Minibinder design against a Flavobacteriales RelE/ParE family toxin

The target is a type II toxin-antitoxin system RelE/ParE family toxin from Flavobacteriales.

Target sequence: MTYNLVILPQAQDEIHKAFEYYQHLSASALTNFDKQLEQVYHNLETNPFYQIRYKHLRAIPFKSFPFLVFFDVDQENYIIYIYSLFHTSQDPSKYPIR

Starting binder sequence: QYPLTLKEMRKQMSPMVQIALIQIKLKNSGGLSEAKKAALRVRLVELQAQLKEAREQARARAAADAQ

Modelled complex:
């Protein structure tokens, strides 16, 4: 059994903004960002039990990009909720609530 | 706002983002089947039409607001 990932509204907005940013920056940056997002998705599908980093949320970092993905695991229903794509240069006090 | 899958998220990116990703994939297409390339080209045409429509609507709104 693998986990089903769903992206919550805050993370949707943050991912949209990142795609737009990298599209305007360069073709290479856009492609590498998309590949990293895909890699994070695959890692979480197979093993989502990363360290809890903030309240109930676990985090997985992007390679080569300054982002953490905050998520929660509903192990009973095999669902992973992606809460936020958080820019690591931001103050930790701005981590997602909930 | 509804939770979305990654596939659904990609379909909701702006036409400009989606076009850019497809163009890069076609440019670096050494591992893609001819069927996959053809499907990407069809999708590219659809997205270019969406972008054209969005630009026409934006011009019409700007013209209306200037009245």
């Amino acid at each position: 059994m693998t986990y089903n990932l769903v992206i919550l509204p805050q993370a949707q907005d943050e991912i949209h903004k990142a795609f737009e940013y990298y599209q305007h920056l360069s073709a290479s940056a856009l492609t590498n960002f998309d590949k990293q997002l895909e890699q994070v998705y695959h890692n979480l599908e197979t093993n989502p039990f990363y360290q809890i980093r903030y309240k109930h949320l676990r985090a997985i970092p992007f390679k080569s990009f300054p982002f953490l993905v905050f998520f929660d695991v509903d192990q009973e229903n095999y669902i992973i909720y992606i809460y936020s794509l958080f820019h690591t240069s931001q103050d930790p006090s701005k981590y997602p609530i909930r | 706002q509804y939770p979305l899958t990654l596939k659904e998220m990609r379909k909701q990116m702006s036409p400009m983002v989606q076009i850019a990703l497809i163009q890069i994939k076609l440019k670096n297409s050494g591992g893609l089947s001819e069927a996959k390339k053809a499907a990407l080209r069809v999708r590219l045409v659809e997205l270019q039409a969406q972008l054209k429509e969005a630009r026409e609507q934006a011009r019409a709104r700007a013209a209306a607001d200037a009245q």

All structures and binding outcomes described here are computational predictions, not measurements.

The first mutant, L6N, is predicted to be highly advantageous. Leu6, in the binder's first helix, lies against target Ile7, Leu37 and Tyr41. Asparagine gives up Leu37, keeps the other neighbours and hydrogen-bonds to target Glu38, while binder Met9 gains a backbone hydrogen bond to target His16. In this pose, an amide probably suits the border between nonpolar surface and an acidic side chain. This mutant becomes the parent sequence, the design on which further substitutions are made and against which they are judged.

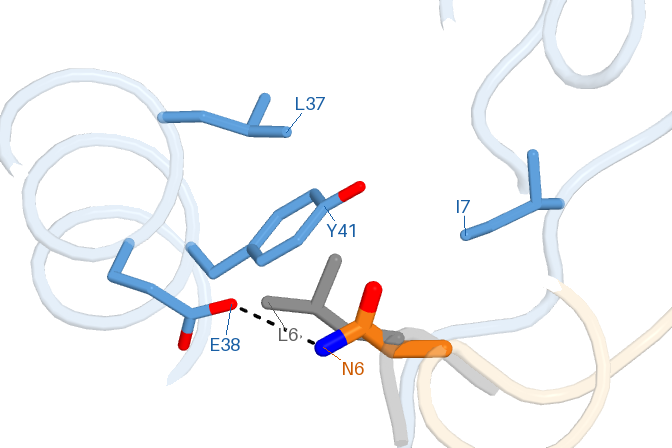
L6N, with the old side chain in gray, the new one in orange, and target Ile7, Leu37, Glu38 and Tyr41 in blue. The close-ups each come from a single predicted structure, whose polar contacts are dashed; a bond that most other predictions lack is treated as absent in the text.

L4E, in the binder's N-terminal loop, is predicted to be damaging and is not kept. Like leucine, the glutamate forms a backbone-to-backbone hydrogen bond with Ile7 on a target strand and rests against target Gln12. The contacts do not explain the loss, though a negative charge may be costly so close to the target surface.

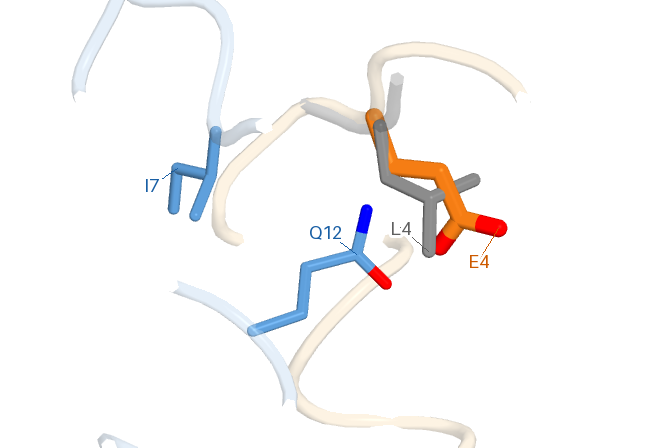
L4E with target Ile7 and Gln12.

The prediction for V17S is that it is severely damaging. Val17, on the binder's first helix, sits against target Phe19, Glu20 and Gln23, whereas serine only grazes them. Binder Met13 also loses target His16, although binder Arg10 gains packing against target Glu38. A small polar side chain probably cannot cover the Phe19 ring as valine does. Val17 stays.

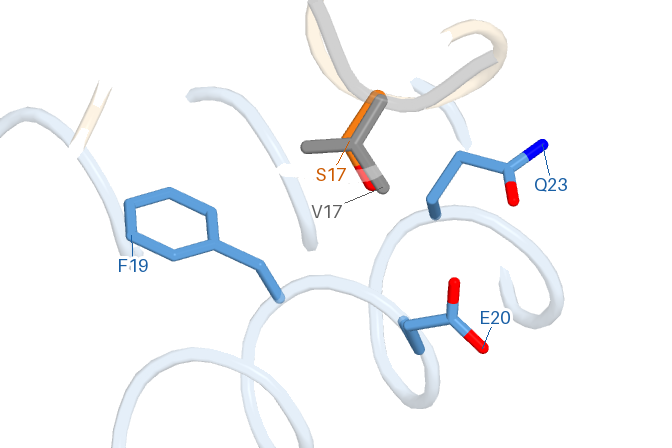
V17S with target Phe19, Glu20 and Gln23.

One helical turn further on, L21F is predicted to be damaging, so leucine is retained. Both side chains touch target Phe19, Leu30 and Asp34. The differences appear elsewhere: binder Met13 leaves target His16, and binder Ser14 loses its hydrogen bond to target Glu20. The larger, stiffer ring may nudge the helix away without finding any new partner.

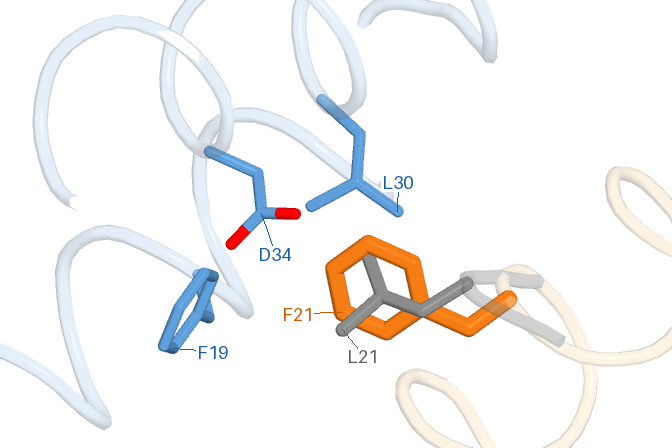
L21F with target Phe19, Leu30 and Asp34.

The double mutant M9R/V17Y is predicted to be severely damaging. Met9 lies among target Ile7, Gln12, Ile15 and His16; arginine keeps only Ile7 of these and turns toward Tyr41 and a salt bridge with Glu38. Tyr17 stays on target Phe19 but trades Glu20 and Gln23 for Leu30, Asp34 and a hydrogen bond to Thr31. The binder shifts, its Asn6 moves from target Glu38 and Tyr41 to Leu5 and Glu45, and its Arg10 loses a salt bridge to target Asp34. The new polar contacts apparently do not repay those lost. Neither substitution can be blamed alone, and both are dropped.

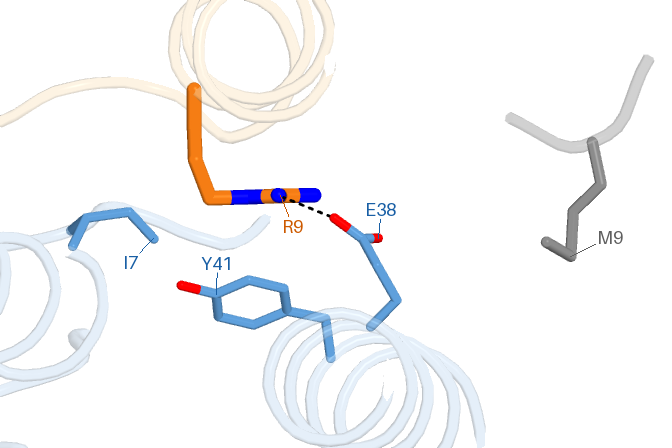
M9R with target Ile7, Glu38 and Tyr41, the old binder laid onto the new pose.

Q1D/Q12R is predicted to be tolerated, with no real change, and the parent sequence stands. Binder Gln1 rests on target Pro9, which aspartate hardly reaches. At binder position 12, glutamine and arginine both merely brush target His16. These positions seem too peripheral for this pair of new charges to matter.

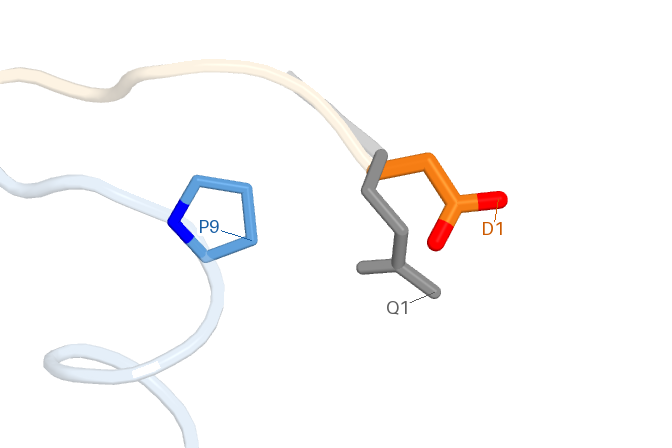
Q1D with target Pro9.

M9I is predicted to be neutral and is not adopted. Isoleucine still meets target Ile7 and Gln12, but loses Ile15 and His16, including the backbone hydrogen bond. Binder Met13 also comes off target His16. The unchanged outcome suggests that a shorter hydrophobic side chain covers the essential part of this patch.

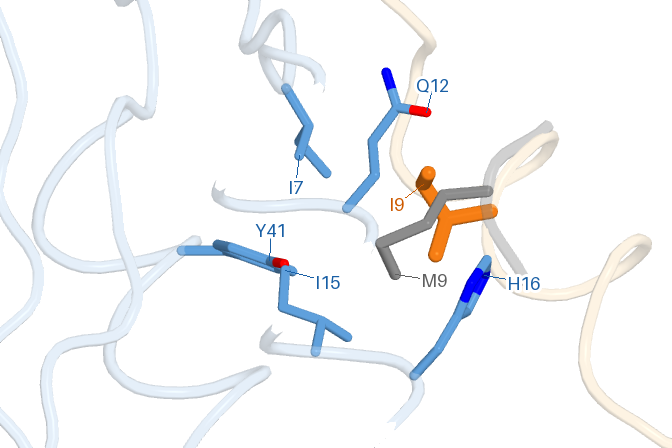
M9I with target Ile7, Gln12, Ile15, His16 and Tyr41.

Back in the loop, L4P is predicted to be severely damaging and is discarded. Position 4 keeps its backbone bond to target Ile7 and its contact with Gln12, and binder Asn6 gains a hydrogen bond to target Tyr41. However, binder Gln1 leaves target Pro9, and binder Tyr2 loses its backbone hydrogen bond to target Gln12. Proline restricts the backbone and probably steers the start of the chain off the target.

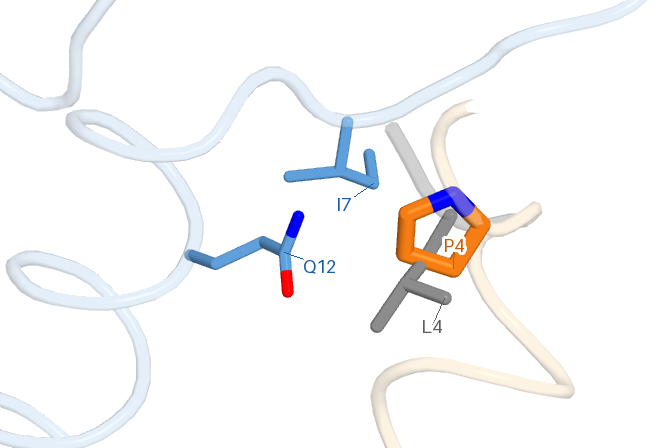
L4P with target Ile7 and Gln12.

With L4V, the prediction is a tolerated substitution that offers no gain, so Leu4 remains. Valine preserves the backbone pairing with target Ile7 and the packing on Gln12, and binder Asn6 picks up a hydrogen bond to target Tyr41. Valine is comfortable in extended backbones, which may explain why the loop holds.

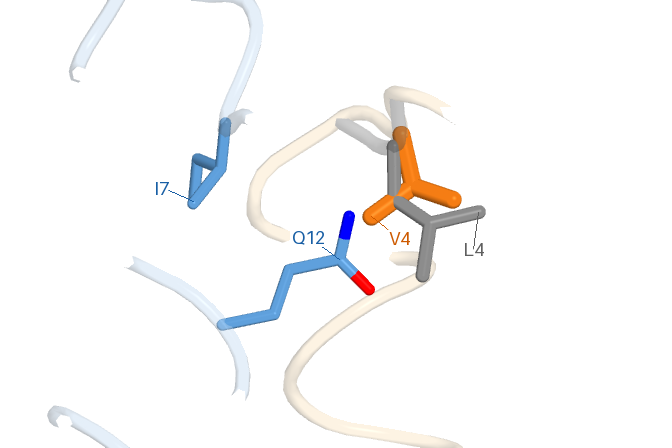
L4V with target Ile7 and Gln12.

Y2K is predicted to be tolerated, leaving the parent sequence unchanged. Binder position 2 hydrogen-bonds to target Gln12 through its backbone, which lysine does as well as tyrosine. The aromatic ring seems to contribute little.

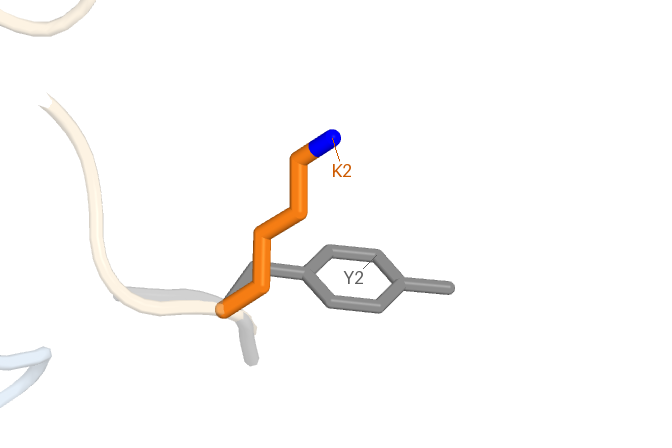
Y2K, with no target residue close enough to be drawn.

The mutant M9Y is predicted to be neutral and is not carried forward. Tyrosine covers target Ile7, Gln12 and Ile15 and hydrogen-bonds to the backbone of His16. Binder Gln1 gains a hydrogen bond to target Asp13, and binder Arg10 packs against target Glu38. Meanwhile binder Met13 and Val17 lose target His16 and Glu20, respectively. The patch has room for a ring, but the gains and losses appear to cancel.

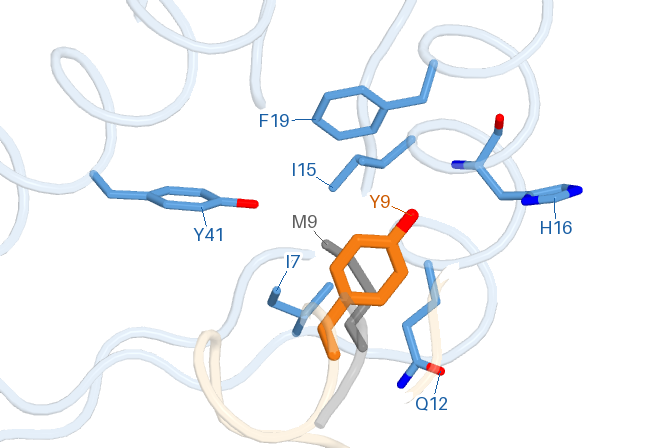
M9Y with target Ile7, Gln12, Ile15, His16, Phe19 and Tyr41.

M9F is predicted to be advantageous and becomes the parent sequence. Phenylalanine keeps methionine's packing on target Ile7, Gln12, Ile15 and His16, though not its backbone hydrogen bond. Binder Ser14 swaps its bond to target Glu20 for a backbone bond to His16, binder Arg10 settles against target Glu38, and binder Val17 loses target Gln23. The ring probably fills this largely nonpolar patch better than methionine or isoleucine, without having to accommodate tyrosine's hydroxyl.

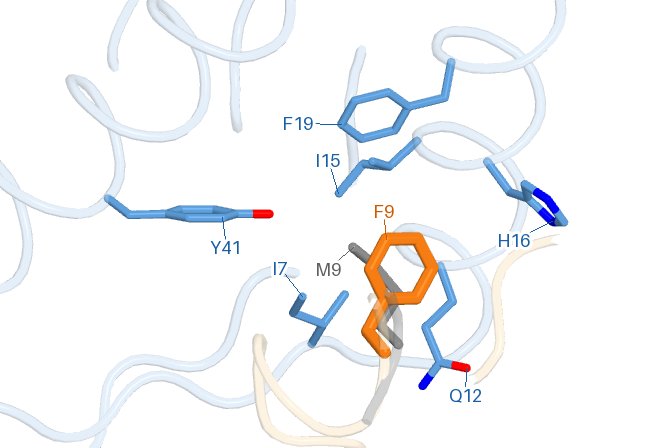
M9F with target Ile7, Gln12, Ile15, His16, Phe19 and Tyr41.

A20G is predicted to be tolerated without benefit, and alanine stays. Neither residue does more than skim target Gln23 and Leu30, so removing the methyl group presumably costs little. Binder Met16 gains a backbone hydrogen bond to target Gln23, while binder Arg10 loses its packing on target Glu38.

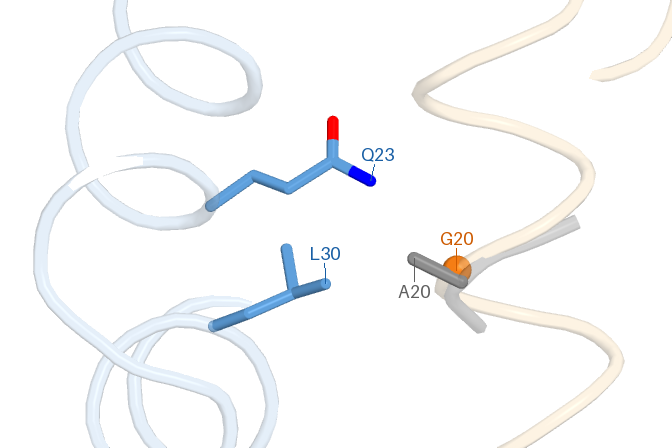
A20G with target Gln23 and Leu30.

Together, the substitutions L4W/I24Q are predicted to be damaging, and neither is kept. Tryptophan makes the same contacts as leucine with target Ile7 and Gln12, and binder Phe9 reaches target Phe19. Binder Ile24 lies against target Ala27, Leu30 and Thr31, but glutamine retains only Ala27. Lost hydrophobic packing is a plausible cause, although the bulk of tryptophan cannot be ruled out.

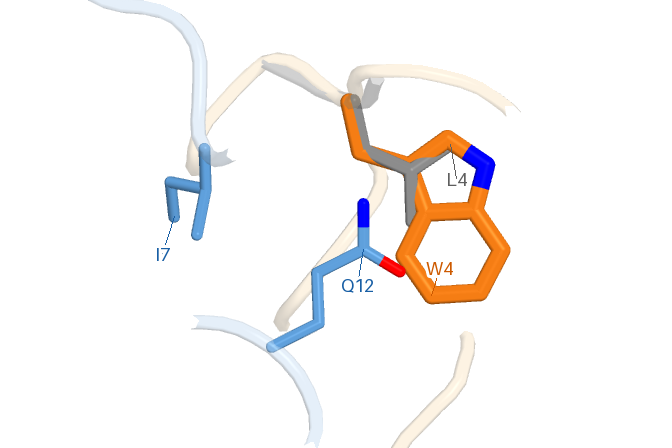
L4W with target Ile7 and Gln12.

F9L/R10L is predicted to be severely damaging and is set aside. Leu9 holds target Ile7, Gln12 and Ile15 but not His16. Binder Arg10 forms salt bridges with target Asp34 and Glu38 and touches Phe19; leucine keeps only Phe19. Smaller changes elsewhere include binder Ser14 returning from target His16 to Glu20. Since other nonpolar residues serve at position 9, leaving the acidic patch without a partner is the likelier cause, but the substitutions are not tested separately.

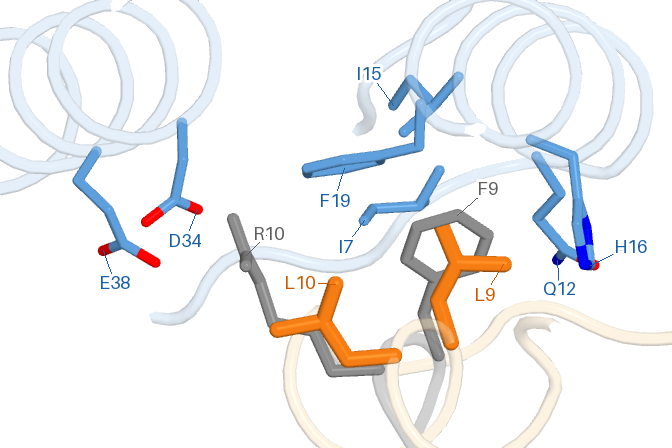
F9L/R10L with target Ile7, Gln12, Ile15, His16, Phe19, Asp34 and Glu38.

At the binder's N-terminus, Q1W is predicted to be damaging, so Gln1 remains. Tryptophan makes only glancing contact with target Pro9, where glutamine packs, and binder Arg10 loses its packing on target Glu38. Aspartate also falls short of Pro9 in the tolerated Q1D/Q12R mutant, so the penalty may instead come from a bulky ring with nowhere to sit.

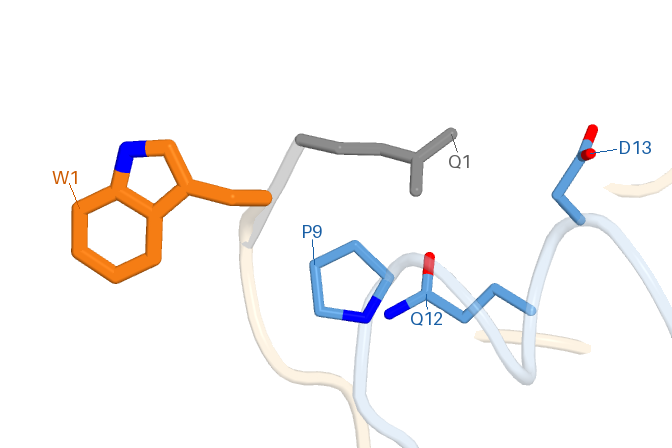
Q1W with target Pro9, Gln12 and Asp13.

For P3K, the predicted effect is neutral, and the substitution is not adopted. Binder Pro3 rests on target Leu8, while lysine lies against Val6. The long aliphatic stem of lysine probably trades one modest nonpolar contact for another.

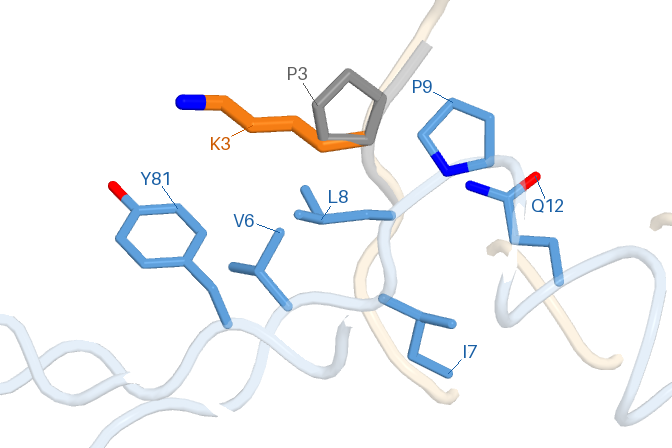
P3K with target Val6, Ile7, Leu8, Pro9, Gln12 and Tyr81.

L4A is predicted to be tolerated, and the parent sequence is unchanged. Alanine no longer reaches target Gln12 but keeps the backbone hydrogen bond with Ile7. This suggests that position 4 contributes mainly through its backbone.

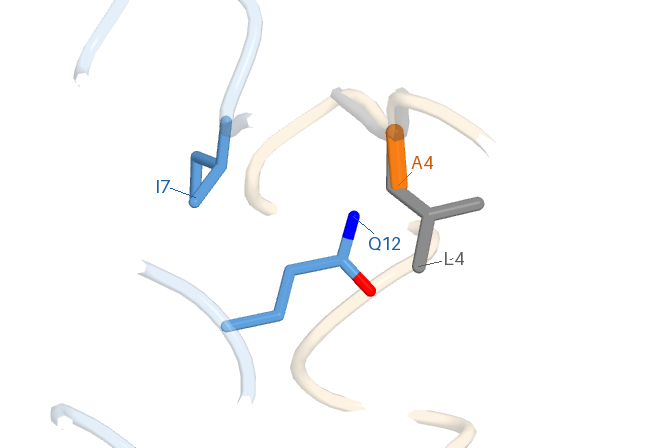
L4A with target Ile7 and Gln12.

The mutant N6L/P15L is predicted to be advantageous and is carried forward. The binder shifts, and the restored Leu6 gives up asparagine's hydrogen bond to target Glu38, keeps Tyr41, and both packs on Leu5 and pairs with its backbone. Binder Arg10 loses target Asp34 but gains Tyr41. Binder Phe9 and Met13 leave target His16, with Met13 moving to Ile15 and binder Met16 taking over His16. Binder position 15 has no steady target contact before or after, but replacing a proline may relax the helix into a pose that suits leucine at position 6. That would reconcile this outcome with L6N, though the separate effects are unknown.

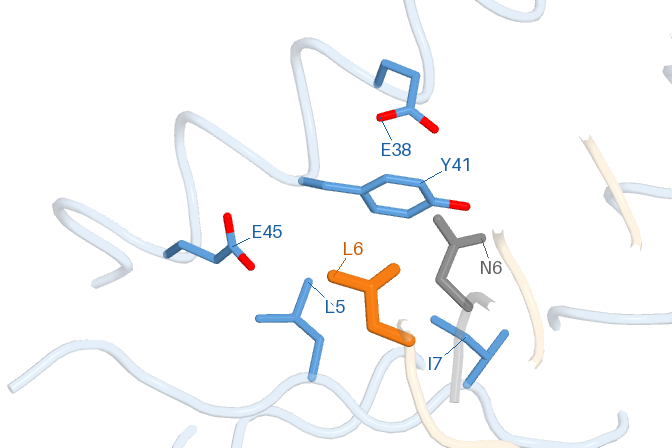
N6L with target Leu5, Ile7, Glu38, Tyr41 and Glu45.

This mutant is the best design overall. It differs from the start only by M9F/P15L, is predicted to bind far better, and has a confidently modelled interface.

Final binder sequence: QYPLTLKEFRKQMSLMVQIALIQIKLKNSGGLSEAKKAALRVRLVELQAQLKEAREQARARAAADAQ

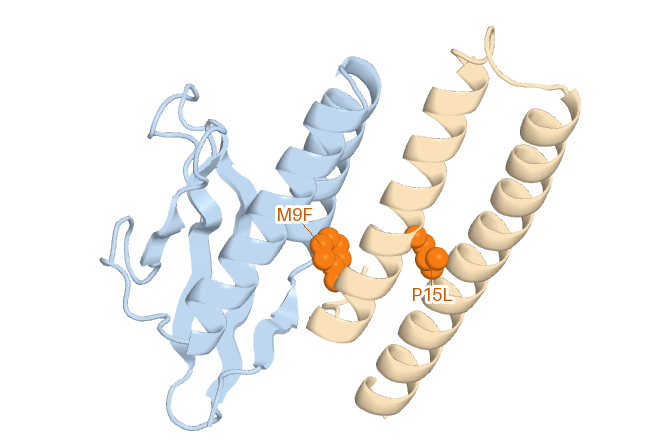
The final complex, with the target in pale blue, the binder in pale orange and side chains that differ from the start as orange spheres.

For this target, the predictions favor an extended loop followed by a mostly hydrophobic helix face. The loop attaches largely through its backbone, from binder position 2 to target Gln12 and from position 4 to Ile7. Leucine, valine or alanine serves at position 4, and positions 2 and 3 accept lysine. Position 6, beside target Tyr41, appears to depend on context: asparagine is favored in the starting design, while leucine works alongside Phe9 and Leu15.

Along the helix, the predictions favor phenylalanine at position 9 against target Ile7, Gln12 and Ile15, and probably arginine at position 10 to pair with Glu38. Binder Met13, Met16 and Val17 surround target Phe19, and Leu21 and Ile24 extend the nonpolar face toward target Ala27 and Thr31. They disfavor proline or glutamate at position 4, tryptophan at position 1, serine at position 17 and phenylalanine at position 21. The combinations M9R/V17Y, L4W/I24Q and F9L/R10L are also predicted to be damaging.